Review of a nanobody interface with cyanobacterial ribonuclease HII

This site on ribonuclease HII from Cyanophyceae mixes hydrophobic and charged side chains on helices that lie beside a stretch of beta strand. A binder has to cover the greasy parts while compensating any polar groups that it takes out of water. Every structure here was computed, and each change in binding reflects how a prediction model rated the interface, with nothing measured.

Target sequence: MPITPTLEQESRLWQQGLSRVAGVDEVGRGCWAGPVVAAAVVLPPGLAQADQIPLVRDSKTLNARQRQALAPQIMSQCLRWGLGLATVTEIDWLNIQQATYLAMQRALEQVTPWDYALVDGTLSAKTNLGGAWQAIVRGDTQCYSIACAAILAKVSRDQWLSHLGHRYPEYGWERNKGYGTREHQQALQRLGVTPWHRQSFGPIRAIGFGRGKGEPDRC

Starting nanobody: QVQLVESGGGLVQAGGSLRLSCAASGFKLSRYPMAWYRQAPGKEREWVAAILEGFGVQRYADSVKGRFTISRDNAKNTVYLQMNSLKPEDTAVYYCNVKIQGEGLKIEDYWGQGTQVTVSA

Modelled complex:
């Protein structure tokens, strides 16, 4: 059965008087290179199922052209939307879980004020996002606002990685978006790491070269 | 405008202690991860410690774990680095750093001027 997200969770919160409900998702946790990016999306309260953009669903089922076409439609539908980024340096400082939290917090700051956040995944209940929130397991398949956020985060991070890939064309980032594909692995073996590789990640630590060059590690 | 000002450096004998301060202005310290770095003569700048508000997020480089403690005082908008059991290898200029998201997805790095720590044998 095709999985189409609904407005059930958003509507429940709207009916409780929480008018500014933010859907939140991230992209890039598993990448070997580049930042993690999150998006926050606040939809008009009372949005009807009939007003949902029909192709909005799990971003993994859409191709890049479809996501790019949907992004401006999603932005036009939102009351507010925001993006947050956690850098490679911050991923290495903290760890990927805490860096993802930071990216989500930065995204939510762009949509301040907000009343309640619906967050994709399994974040710890102790996580402080600056307000009330709940985690929705596989939220991008269940919550329309989270599915919208997933698309915005993916489009934005893919553009970021594509621009960086022009400076580092040998790693295939325009295609693999920093994930550990065979092309990416082969480039790492031949050329070593770049300042944009996550030094704390196992595959990158195993190589141990190329750090520091071109990265503002000293300002 | 964002500014970071380090202080508290000086000359100390091995085994001694110092507390560095990083006074921040132009942003609320509690909302951003803050880091300490150091740079010894002729070497690259290296990360020392980081703090992020949340449930106990404090991280340390292996070389300083157990000897250094990062902390902050939000009322004074100041981050601290308590350095105990100092070694000659800790001799360096110490910098604090914050990363702040600007427009779009652009992250701006801000650094202080640094404070010299010298540990004599």

Residues are numbered sequentially along each chain, without an antibody numbering scheme. All mutations were in the nanobody, whose starting sequence was the first working design.

The first candidate carried Q101->L in CDR3. The glutamine hydrogen-bonded to the backbone of target L83 and L85 and lay against G84 and R106. For this binder, the mutation was predicted to hinder binding severely. The model could not place the variant reliably. Leucine has no side-chain amide, so the loss of those strand hydrogen bonds was a likely cause.

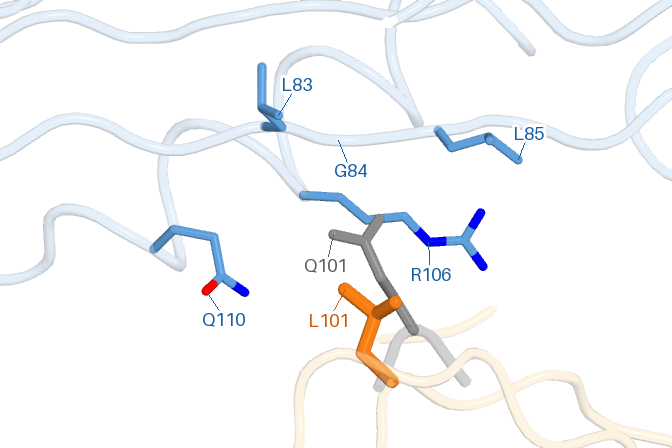
Q101->L is laid onto the earlier pose near target L83, L85 and R106, with the old side chain gray, the new one orange and the target residues blue. These views use one predicted model apiece and draw its polar contacts as dashes; the text counts only contacts that most of the models share.

The next candidate combined P33->A in CDR1 with F55->L in CDR2. The proline had touched target L102, and the phenylalanine target K126. The variant was predicted to bind more strongly than the working design, and both mutations were kept. A33 now met target W93, while L55 lay against target Q98, Y101 and T127. The smaller side chains may have let the loops settle onto the helices, though their separate effects were unresolved.

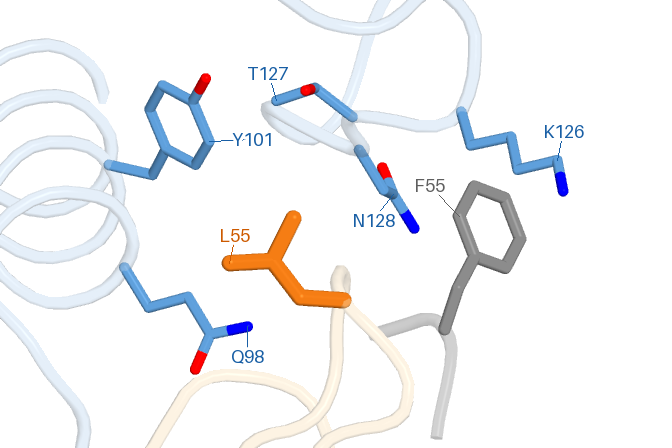
F55->L is shown with target Q98, Y101, K126 and T127.

Q101->Y then replaced the glutamine that bonded to the backbone of target L83 and L85. The modelled interaction suffered badly, and the mutation was dropped. No dependable pose emerged. Tyrosine can hydrogen-bond, but its hydroxyl sits at the end of a rigid ring and probably could not stand in for the amide.

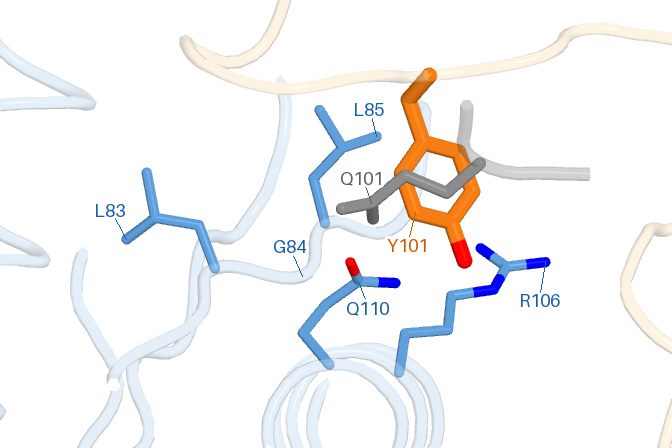
Q101->Y is shown beside target L83, G84, L85 and R106.

R31->T changed a CDR1 arginine that formed a salt bridge with target E109. Following this mutation, the complex was predicted to be about equally stable, and the working design kept its arginine. T31 only grazed target L102, Q105 and E109. The salt bridge apparently added little on balance, as is common for charge pairs exposed to water.

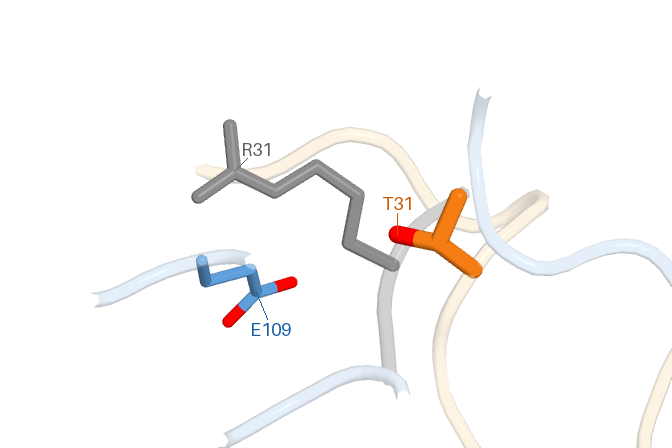
R31->T is shown with target E109.

Another candidate paired Q101->Y with E103->P in CDR3. Q101 held the target strand, whereas E103 had no lasting target contact. Where both mutations were made, predicted affinity fell steeply, and neither was kept. The binding geometry was uncertain. Tyrosine alone had already produced a large loss, and the proline evidently did not rescue it.

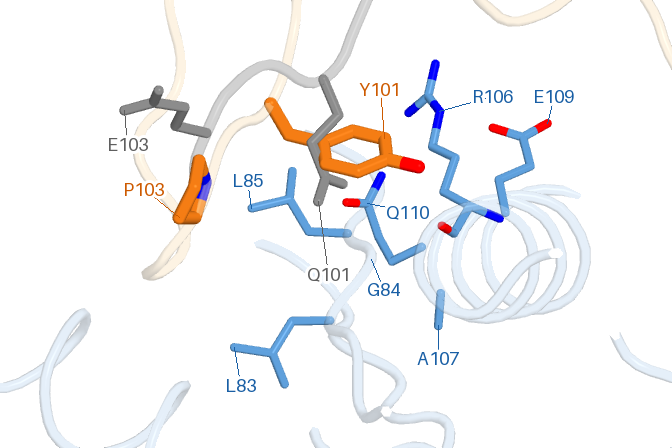
Q101->Y and E103->P are shown with target L83, L85, R106 and Q110.

A35->K altered a CDR1 alanine that sat against target W93. The result was expected to be a far looser binder than the working design and was set aside. It could not be positioned with confidence. Binder Y37, W47 and A50 also surrounded that tryptophan, so a long, charged side chain probably had neither room nor enough access to water.

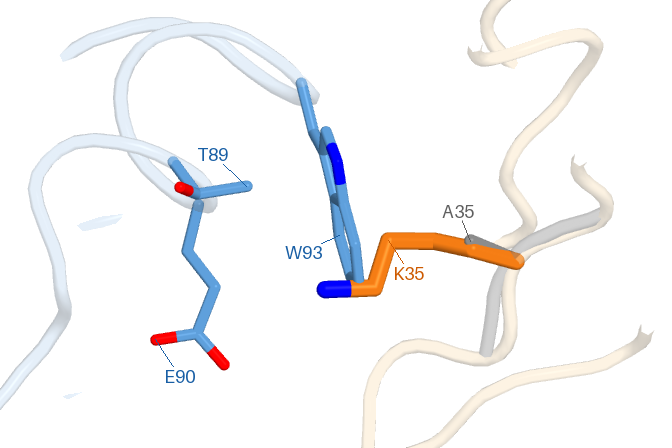
A35->K is laid onto the earlier pose near target T89, E90 and W93.

S30->Y enlarged a CDR1 serine that had no steady partner on the target. For this binder, the mutation was roughly neutral for predicted binding and was not adopted. The tyrosine found no steady partner either, which suggested that its added surface went unused.

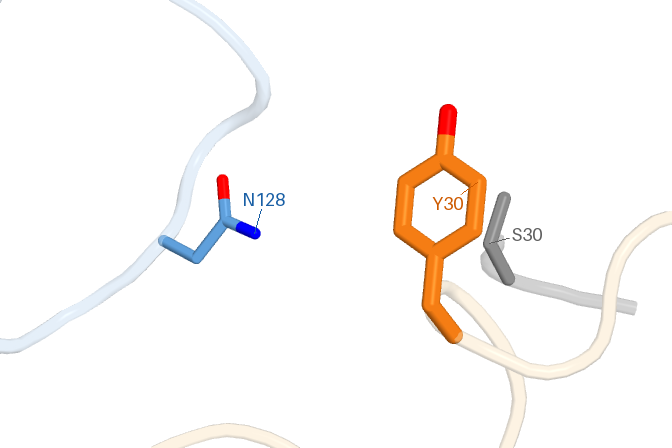
S30->Y is shown with target N128.

G54->S added a side chain in CDR2, where glycine had only brushed target K126 and N128. The variant was computed to bind more strongly and became the working design. S54 hydrogen-bonded to target Q105 and rested against N128. Nearby, binder L52 gained contact with target L102, while binder L55 lost target T127. The small hydroxyl probably helped by reaching a polar partner without crowding the loop.

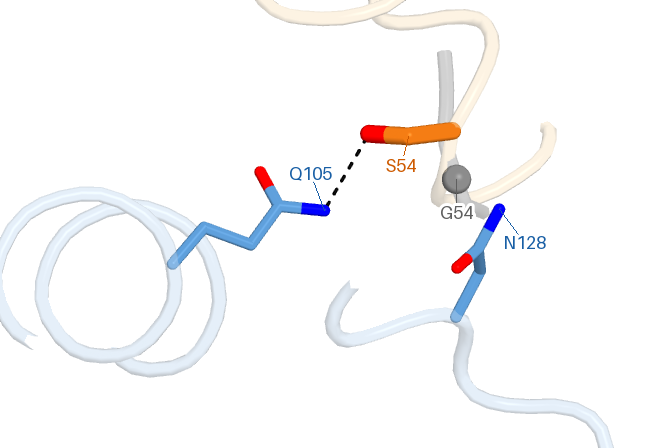
G54->S is shown with target Q105 and N128.

R31->T was next combined with L52->V in CDR2. The arginine still paired with target E109, and the leucine touched target L94 and L102. The predicted interaction benefited, and both mutations were carried forward. T31 now lay against target Q105, R106 and E109, with a hydrogen bond to E109 and a backbone hydrogen bond to R106. V52 retained only target L94. Binder S30 gained a hydrogen bond to target E109, binder A33 reached target E90, and binder S54 added a backbone hydrogen bond to target Q105. Threonine had been neutral earlier, so its closer fit may have depended on the shorter V52, the inherited S54, or both.

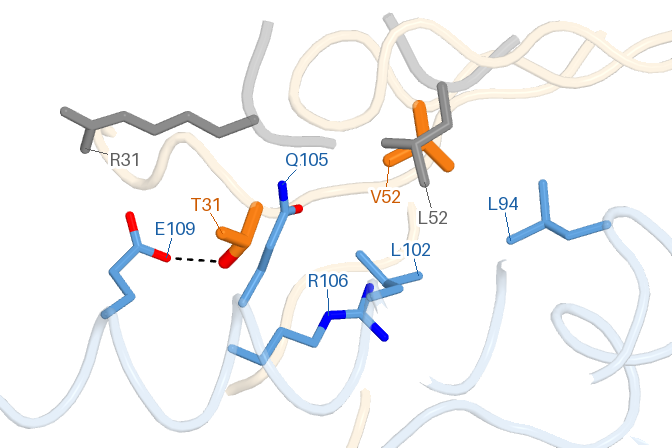
R31->T and L52->V are shown with target L94, L102, Q105, R106 and E109.

T31->N and L55->H came together. The threonine had engaged target Q105, R106 and E109, while the leucine covered target Q98, Y101, L102 and Q105. Following these mutations, the modelled complex was much less stable, and both were discarded. N31 hydrogen-bonded to target Q105 and E109 but lost R106, and H55 touched only target Y101 and L102. The contacts recently gained by binder S30, A33 and S54 also vanished. Either a shifted CDR1 or a polar ring on a partly hydrophobic patch could have been responsible.

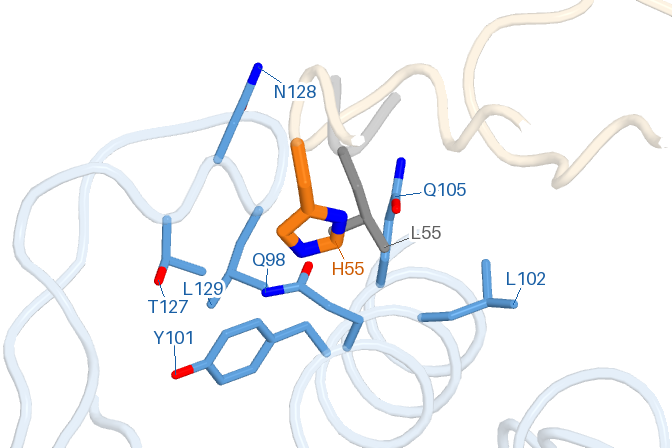
L55->H is shown with target Q98, Y101, L102 and Q105.

A33->P restored the original proline, alongside I100->L in CDR3. The alanine had touched target E90 and W93, and the isoleucine had no persistent target contact. With this pair, predicted affinity slipped, so the working design stood. P33 returned to target L102, and L100 stayed out of contact. Binder Y32 gained a hydrogen bond to target E109, but binder S30 lost its own, and T31 lost part of its hold on target Q105 and R106. Proline may have reseated CDR1, although an indirect effect of L100 could not be excluded.

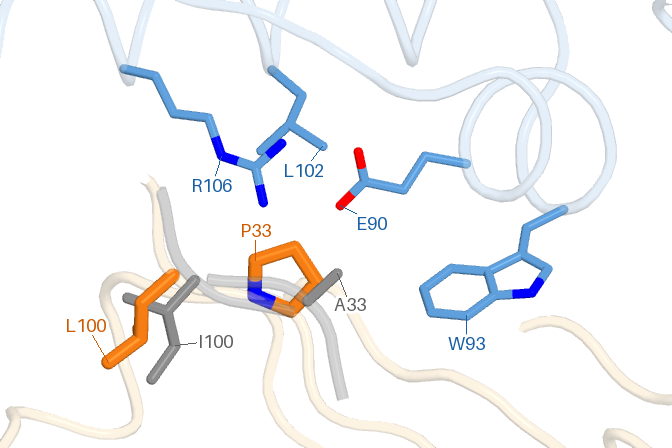
A33->P and I100->L are shown with target E90, W93, L102 and R106.

Q101->Y was then made in the updated working design, where glutamine still bonded to the backbone of target L83 and L85. The result was a looser predicted binder and was not kept. This time a pose was available: Y101 lay along the target strand and against R106 and Q110, but hydrogen-bonded only to L83. Binder T31, K99 and I107 each lost a contact with target R106. Broader packing apparently did not repay these losses.

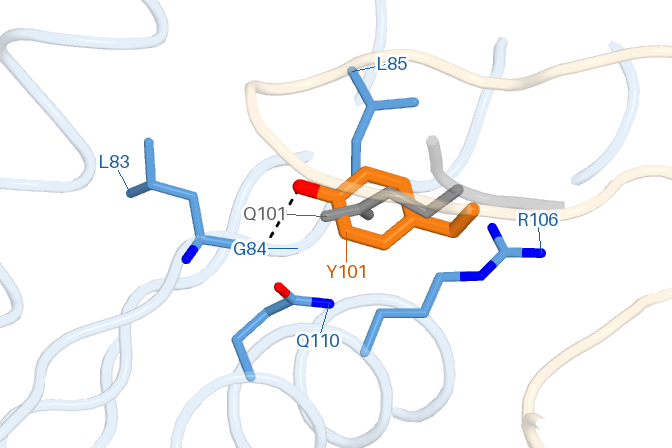
Q101->Y is shown with target L83, L85, R106 and Q110.

K99->H changed a CDR3 lysine that lay across target T89, E90 and W93 and made a backbone hydrogen bond to R106. For this binder, the mutation was computed to be about neutral, and lysine stayed. Histidine kept those contacts and added a hydrogen bond to target E90, while binder T31 lost its backbone bond to target R106. The gain and loss may have cancelled.

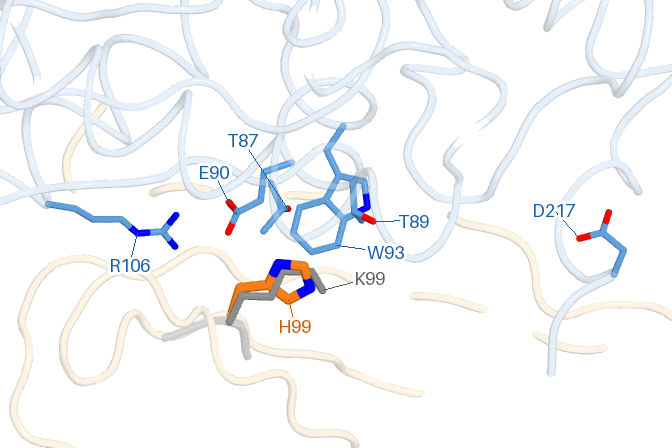
K99->H is shown with target T89, E90, W93 and R106.

L29->I in CDR1 was paired with Q101->F. The leucine had touched target E109, and the glutamine bonded to the target strand. The variant was predicted to bind far less strongly than the working design and was dropped. I29 had no steady contact, and F101 met target L85, T87 and R106 without hydrogen bonds. Binder S30 and T31 also lost contacts. The missing amide fitted the earlier results at position 101, though I29 may have contributed.

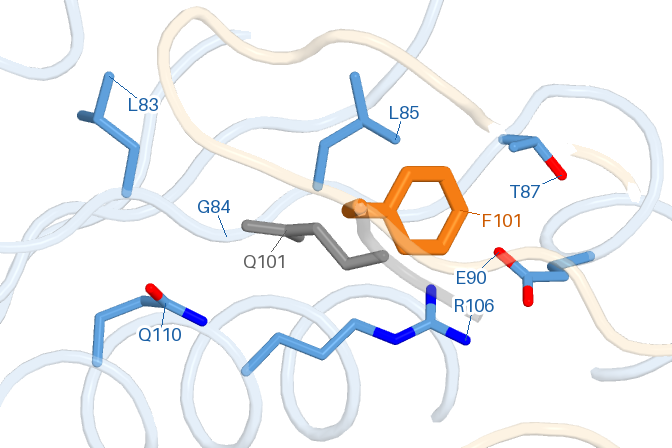
Q101->F is shown with target L83, L85, T87 and R106.

T31->Y was combined with V57->L in CDR2. The threonine had contacted target Q105, R106 and E109, and the valine target Q98. The modelled interaction was essentially unaffected, and neither mutation was adopted. Y31 still touched target Q105 and E109 and kept the backbone bond to R106, while L57 stayed on target Q98. Binder R59 traded packing against target L94 for a hydrogen bond to the W93 backbone, and binder L55 lost target Y101 and L102. Position 31 seemed able to accommodate a ring, at least in this pairing.

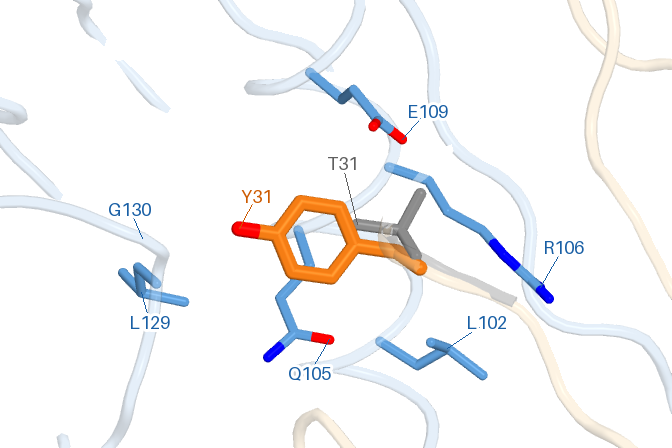
T31->Y is shown with target Q105, R106 and E109.

T31->M and Q101->L replaced the threonine on the target's Q105 to E109 helical stretch and the glutamine on its strand. Where both were made, expected affinity dropped sharply, and the pair was rejected. The model gave no trustworthy pose. L101 alone had been very costly in the starting design, so the effect of methionine could not be judged.

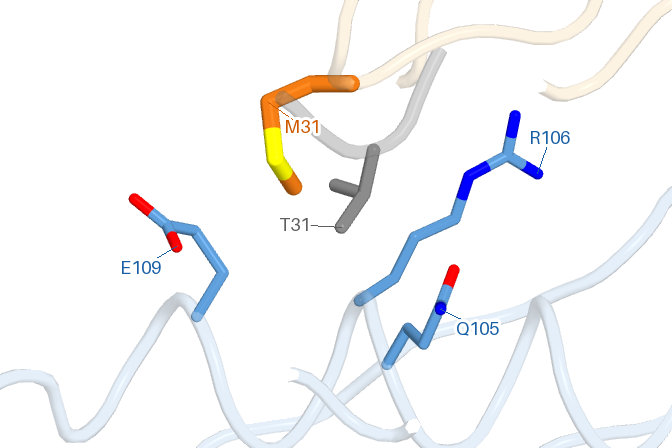
T31->M is shown with target Q105, R106 and E109.

The best design overall carried R31->T, P33->A, L52->V, G54->S and F55->L. It was predicted to bind far better than the starting nanobody, and its interface was modelled with confidence.

Final sequence: QVQLVESGGGLVQAGGSLRLSCAASGFKLSTYAMAWYRQAPGKEREWVAAIVESLGVQRYADSVKGRFTISRDNAKNTVYLQMNSLKPEDTAVYYCNVKIQGEGLKIEDYWGQGTQVTVSA

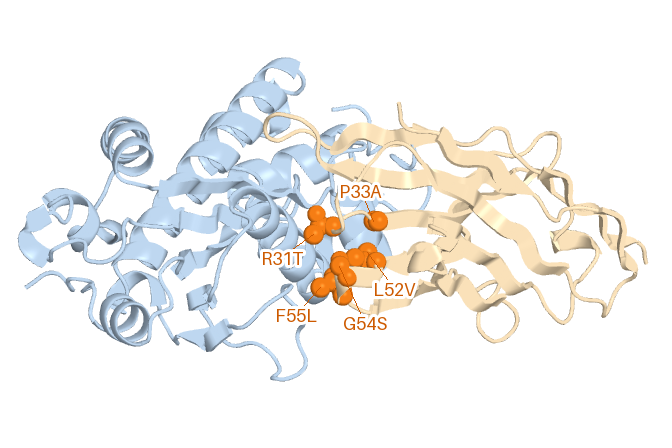
The whole final complex is shown with the target pale blue, the binder pale orange and the side chains that differ from the start as orange spheres.

The predictions favored a binder that enclosed target W93 with small residues at 33, 35 and 50 and the framework aromatics Y37 and W47, while holding the backbone of target L83 and L85 through Q101. Binder L105 and I107 added hydrophobic cover along that strand, though they, like Y37, W47 and A50, were never varied. Along the target helix from Q98 to E109, the preferred combination was leucine at binder position 55 and small hydroxyl side chains at 54 and 31, with valine at 52 on neighboring target L94. Several of these were gained only in pairs. Tyrosine at 30, histidine at 99, and tyrosine at 31 with leucine at 57 were tolerated without benefit. The predictions argued most clearly against lysine at 35 and against leucine or an aromatic ring in place of Q101. Less directly, they also disfavored proline at 33 and the pairing of asparagine at 31 with histidine at 55.